# Antibody mutations at the surface of a bacterial 2Fe-2S ferredoxin domain

This site on a bacterial 2Fe-2S ferredoxin-type domain-containing protein poses a problem of mixed chemistry. Its strands and loops place charged side chains beside small nonpolar patches and exposed backbone, so a binder must cover the nonpolar parts without leaving buried polar groups unpaired. All structures and binding outcomes here come from computation, and none has been measured.

Target sequence: MDQAAKIKLHISGKTYEIECDPDETVLEAALRQDIDAPYSCMSGTCNACQAKVVAGKVEMETCEALTPEEVESGECLTCQAHPTTNSIELRYPI

Starting antibody Fv: VH: EVHLLESGGNLVQPGGSLRLSCAASGFTISDYQMSWVRQAPGKGLEWVSGVAANSGDTDYADAVKGRFTITRDNSKNTLYLQMNSLRAEDTAIYYCAKFGYFPPDPNPGSWGQGTLVTVSS VL: DIQMTQSPSSLSASVGDRVTITCQASQDIYSFLAWYQQKPGKAPELRIYDADTLHTGVPSRFSGSGSGTDFTFTISSLQPEDIATYYCQQYLTDPLTFGPGTKVDIK

The prefixes H: and L: mark the antibody's heavy and light chains, and residues without a prefix belong to the target. Numbering is sequential along each chain.

In the starting model, CDR-H1 and CDR-H2 meet target S12, K14, D36 and I94, while CDR-H3 lies against P93 and I94. The light chain covers H10, G13, T15, V54, E89 and R91. Each mutant is made from the best design so far and compared with it, and a mutation is carried forward only where stated.

## T to D at position L:93

L:T93, in CDR-L3, hydrogen bonds to target T15 and the backbone of G13. With aspartate here, predicted affinity is about the same. L:D93 bonds to T15 and H10, so one polar contact appears to replace another of similar value.

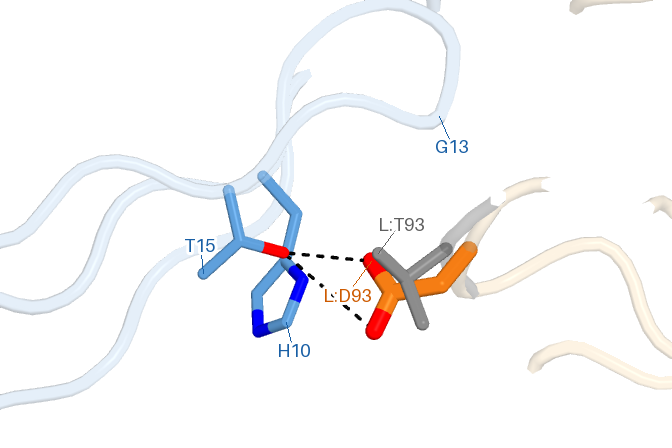
T to D at position L:93, with the old side chain in gray, the new one in orange, and target H10, G13 and T15 in blue. Here and below, any dashes link polar atoms that lie close in one sampled model; only those that persist from model to model count as bonds in the text.

## N to H at position H:54

H:N54, in CDR-H2, only grazes target D36 and I94. Histidine leaves computed binding essentially unchanged. Its ring makes just a glancing contact with I94, which suggests that neither side chain contributes much at this edge.

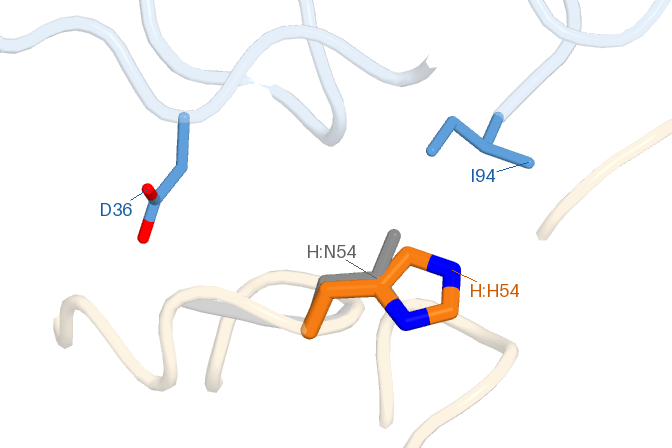
N to H at position H:54, beside target D36 and I94.

## F to Q at position L:32

L:F32, in CDR-L1, rests against V54 and R91 on the target's strands. Glutamine is predicted to impair binding severely. The mutant cannot be placed reliably on the target. A flexible polar amide is probably a poor substitute for a flat ring that covers both a valine and an arginine side chain.

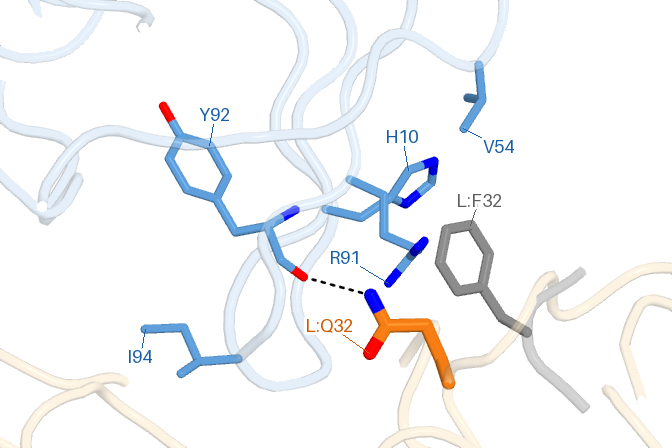
F to Q at position L:32, with target H10, V54, R91, Y92 and I94.

## Y to L at position L:30

L:Y30, also in CDR-L1, lies against target V54 and E89 and hydrogen bonds to the latter. Computed binding goes down sharply with leucine. The resulting complex is too uncertain for contacts to be assigned. Leucine is nonpolar but has neither ring nor hydroxyl, and either loss could be responsible.

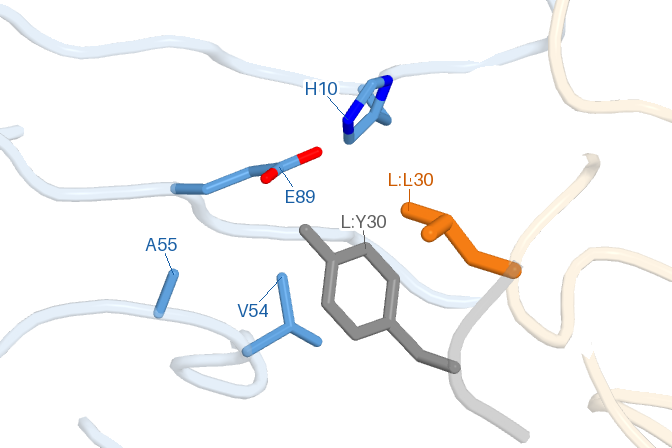
Y to L at position L:30, with target H10, V54, A55 and E89.

## F to W at position L:32

Tryptophan replaces the L:F32 ring that covers target V54 and R91. Predicted affinity is far lower, and no dependable binding arrangement emerges. Aromatic character alone seems insufficient, perhaps because the larger indole does not fit the space that phenylalanine occupies.

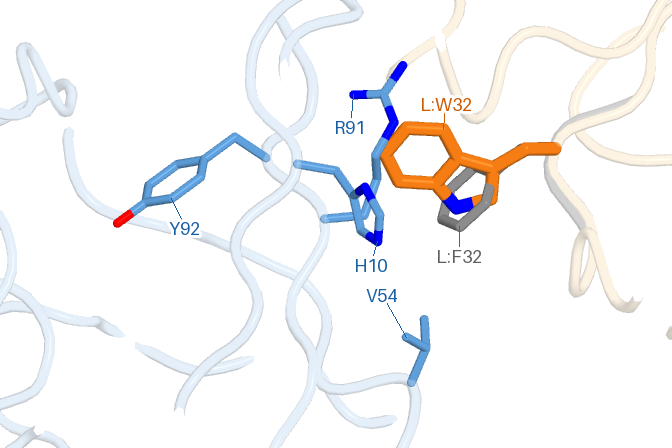
F to W at position L:32, with the mutant laid onto the earlier design's pose near target H10, V54, R91 and Y92.

## Y to V at position H:101

H:Y101, in CDR-H3, brushes target P93. The mutation to valine makes no appreciable difference to predicted affinity. H:V101 sits more closely against P93, and L:Y91 gains packing against target R91. These contacts bring no net benefit, but the tyrosine ring appears dispensable in this design.

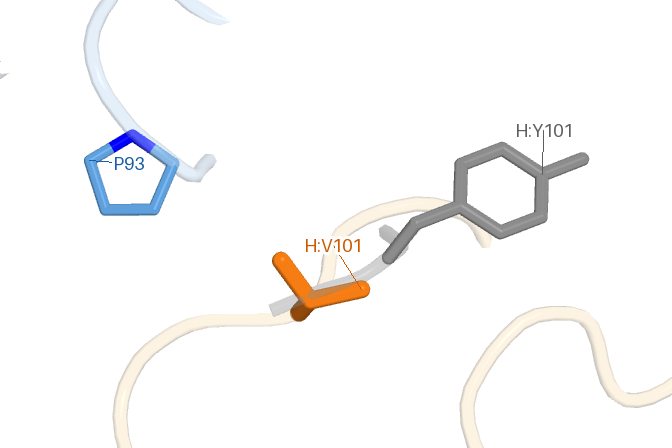
Y to V at position H:101, beside target P93.

## Y to K at position L:91

L:Y91, in CDR-L3, hydrogen bonds through its backbone to target R91. Lysine is predicted to improve binding greatly, and this mutant becomes the best design so far.

The backbone bond persists, and the contact changes lie in the heavy chain. H:Q33 gains a hydrogen bond to the backbone of target S12, while H:Y101 and H:P103 take over from H:F102 against P93. Replacing the bulky ring may let the heavy-chain loops settle differently. A positive charge may also suit a target that is acidic overall, although the lysine forms no salt bridge with it.

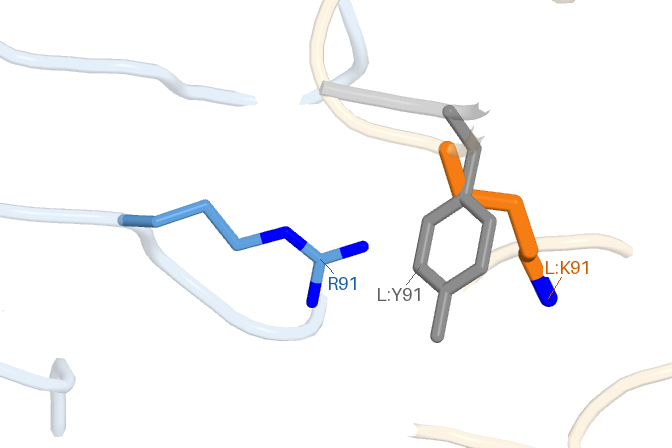
Y to K at position L:91, beside target R91.

## L to G at position L:92

L:L92 leans on H10 in a target strand. With glycine in its place, computed binding goes down steeply, and the antibody's position on the target becomes uncertain. Glycine removes the side chain covering the histidine and may also loosen CDR-L3, whose backbone bonds to the target on either side.

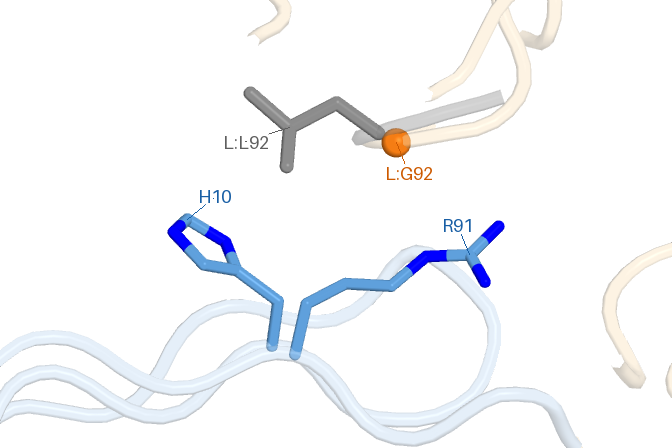
L to G at position L:92, with the mutant laid onto the earlier design's pose near target H10 and R91.

## A to L at position H:52

H:A52, in CDR-H2, makes only marginal contact with target S12. The leucine mutant has far lower predicted affinity. No trustworthy model of its complex is obtained, but crowding is a plausible cause. The adjacent H:A53 bonds to S12 through its backbone, an approach that may leave little room for a longer side chain.

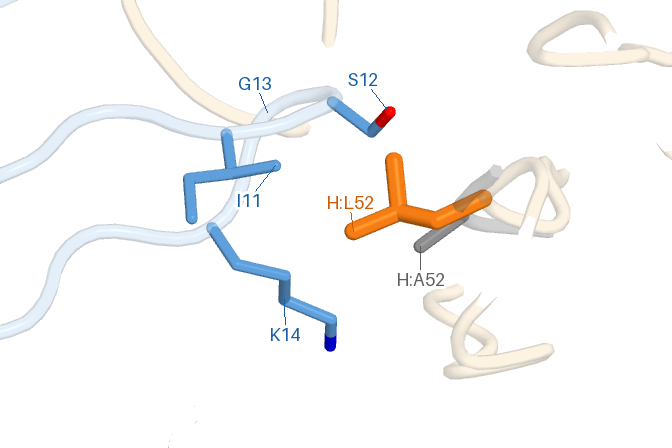
A to L at position H:52, with the mutant laid onto the earlier design's pose near target I11, S12, G13 and K14.

## F to P at position L:32

Proline takes the place of L:F32 over target V54 and R91. The mutation is predicted to impair binding heavily.

L:P32 still touches R91 but no longer covers V54. L:K91 loses its backbone bond to R91, and H:F102 loses contact with target A48. A new salt bridge between L:D50 and R91 does not compensate. Taken with glutamine and tryptophan, proline suggests that this position needs the particular size and flat shape of phenylalanine.

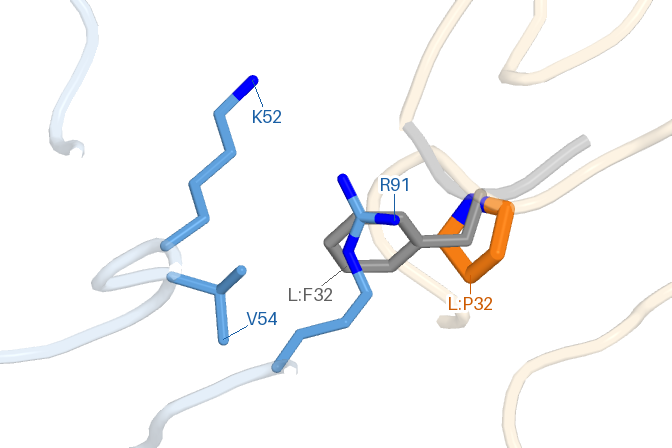
F to P at position L:32, with target K52, V54 and R91.

## P to S at position H:104

H:P104, in CDR-H3, has no consistent contact with the target. Computed binding goes up with serine, which is carried forward alongside L:K91.

H:S104 itself only skims target N47. Elsewhere, H:P103 gains contact with Q50, and H:Q33 forms a backbone-to-backbone hydrogen bond with I94. The benefit is probably indirect: removing proline's backbone constraint may let neighboring residues fit the target more closely.

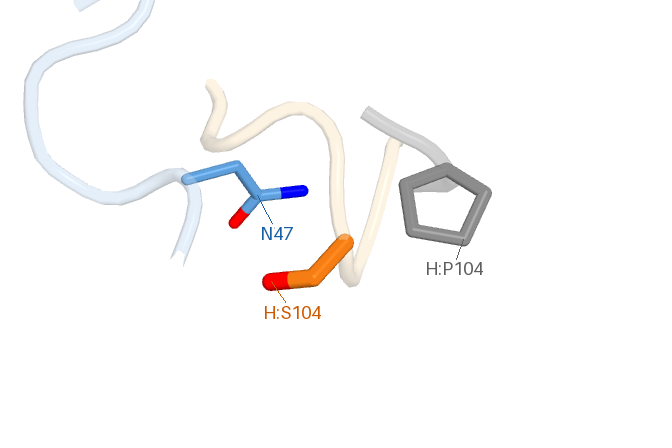
P to S at position H:104, beside target N47.

## K to E at position L:91

Glutamate reverses the charge of L:K91, whose backbone bonds to target R91. Predicted affinity is much lower.

That bond survives, but H:Q33 loses its packing against target S12 and its backbone bond to I94, and H:P103 parts from Q50. Tyrosine, lysine and glutamate all make the same local bond, so their differences likely arise from charge or loop positioning. A nearby target arginine does not guarantee that an acidic side chain is favored.

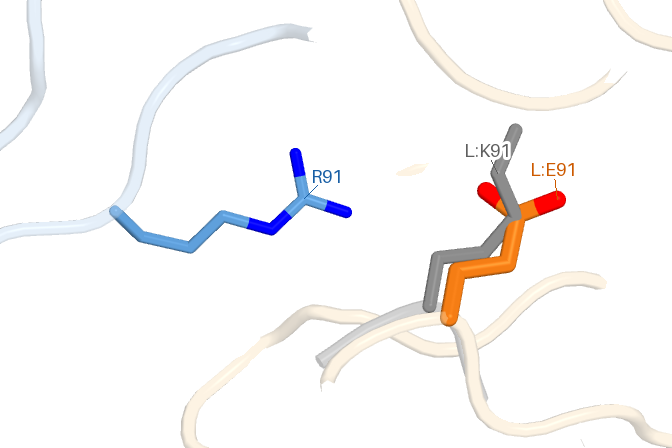
K to E at position L:91, beside target R91.

## D to T at position L:94

L:D94 sits against target G13, and their backbones share a hydrogen bond. Threonine is predicted to impair binding greatly.

L:T94 retains only faint contact with S12 and G13. H:Q33 also loses its hydrogen bonds to target S12 and I94, and H:S55 leaves D36. Threonine branches close to the backbone and may disturb the loop shape needed to meet G13, although loss of the charge could also matter.

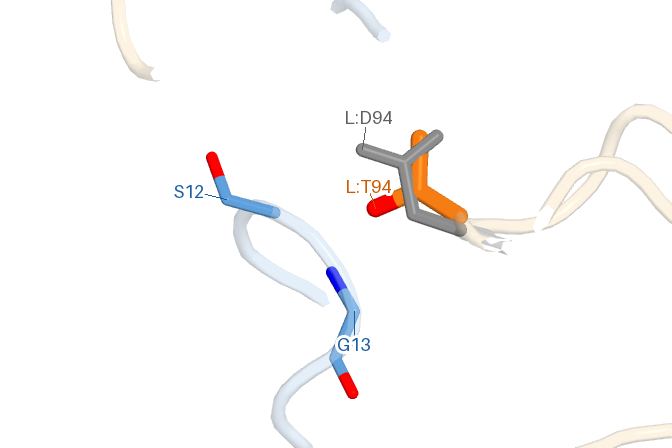
D to T at position L:94, with the old binder laid onto the new pose near target S12 and G13.

## G to Y at position H:100

H:G100, in CDR-H3, lies just within reach of target P93 and I94. With tyrosine, computed binding goes down.

H:Y100 contacts S12, R91, P93 and I94 and hydrogen bonds to the G13 backbone, while L:T93 gains a bond to T15. However, H:Q33 loses its bonds to S12 and I94, and H:A53 no longer rests on I94. The ring seems to make its contacts by displacing more valuable ones.

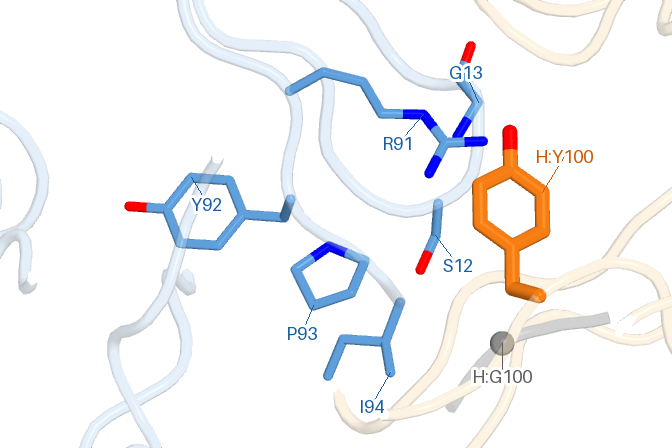
G to Y at position H:100, with target S12, G13, R91, Y92, P93 and I94.

## G to L at position H:100

Leucine adds a branched nonpolar side chain where H:G100 lightly touches target P93 and I94. Predicted affinity is far lower, and the mutant has no well-defined placement. Both substitutions suggest limited room or a backbone shape that favors glycine. Tyrosine may recover part of the cost through its added contacts.

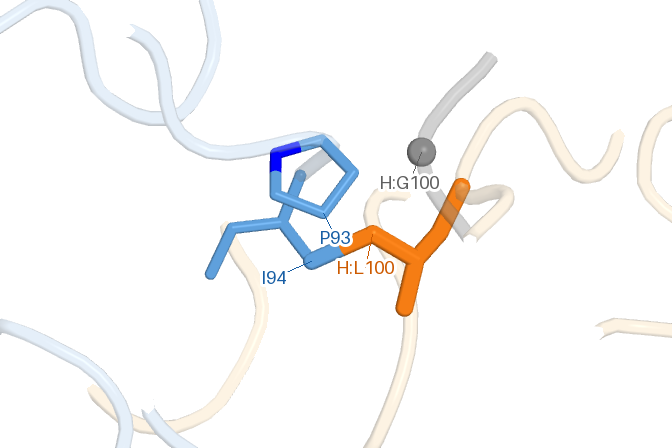
G to L at position H:100, beside target P93 and I94.

## S to T at position H:104

H:S104 makes slight contact with target N47, and threonine adds a methyl group while keeping the hydroxyl. Predicted affinity is higher, and the mutation is kept. H:T104 touches N47 just as lightly, so the contacts do not explain the gain. Threonine might steady the loop without imposing proline's geometry.

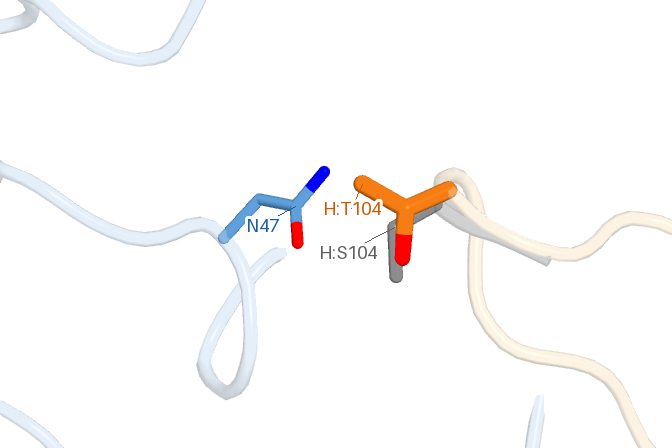
S to T at position H:104, beside target N47.

## The design with K at L:91 and T at H:104

The best design overall carries Y to K at position L:91 and P to T at position H:104, the latter by way of serine. Its predicted affinity is far higher than that of the starting design, and its interface is modelled with confidence.

Final sequences: VH: EVHLLESGGNLVQPGGSLRLSCAASGFTISDYQMSWVRQAPGKGLEWVSGVAANSGDTDYADAVKGRFTITRDNSKNTLYLQMNSLRAEDTAIYYCAKFGYFPTDPNPGSWGQGTLVTVSS VL: DIQMTQSPSSLSASVGDRVTITCQASQDIYSFLAWYQQKPGKAPELRIYDADTLHTGVPSRFSGSGSGTDFTFTISSLQPEDIATYYCQQKLTDPLTFGPGTKVDIK

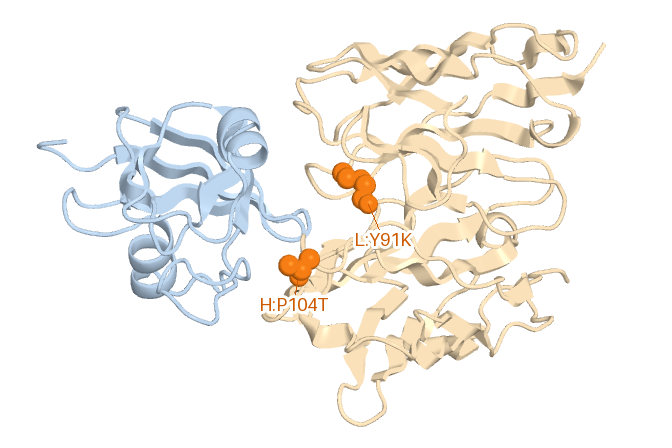
The whole final complex, with the target in pale blue, the binder in pale orange, and side chains that differ from the start as orange spheres.

## What the predictions favor

On the target's strands, the predictions favor closely fitted side chains: tyrosine at L:30 to cover V54 and bond to E89, phenylalanine at L:32 against K52, V54 and R91, and leucine at L:92 over H10.

Around the target's loops, they favor preserving hydrogen bonds that involve backbone. Aspartate at L:94 pairs with G13, H:Q33 with S12 and I94, and H:A53 with S12. H:D59 adds a salt bridge to K14, and H:Y101, H:F102 and H:P103 together cover P93, I94 and Q50. Of these heavy-chain positions only H:101 is varied, so the side-chain needs of the others remain untested.

Predicted affinity benefits from lysine at L:91 and a small hydroxyl-bearing residue, preferably threonine, at H:104, both apparently acting indirectly. Positions L:93, H:54 and H:101 each tolerate the one alternative tried. The predictions argue against added bulk at H:52 or H:100, glutamate at L:91, glycine at L:92, threonine at L:94, and replacing either CDR-L1 ring. Against this target, a light contact need not mean spare room, and new contacts may not repay the loss of existing ones.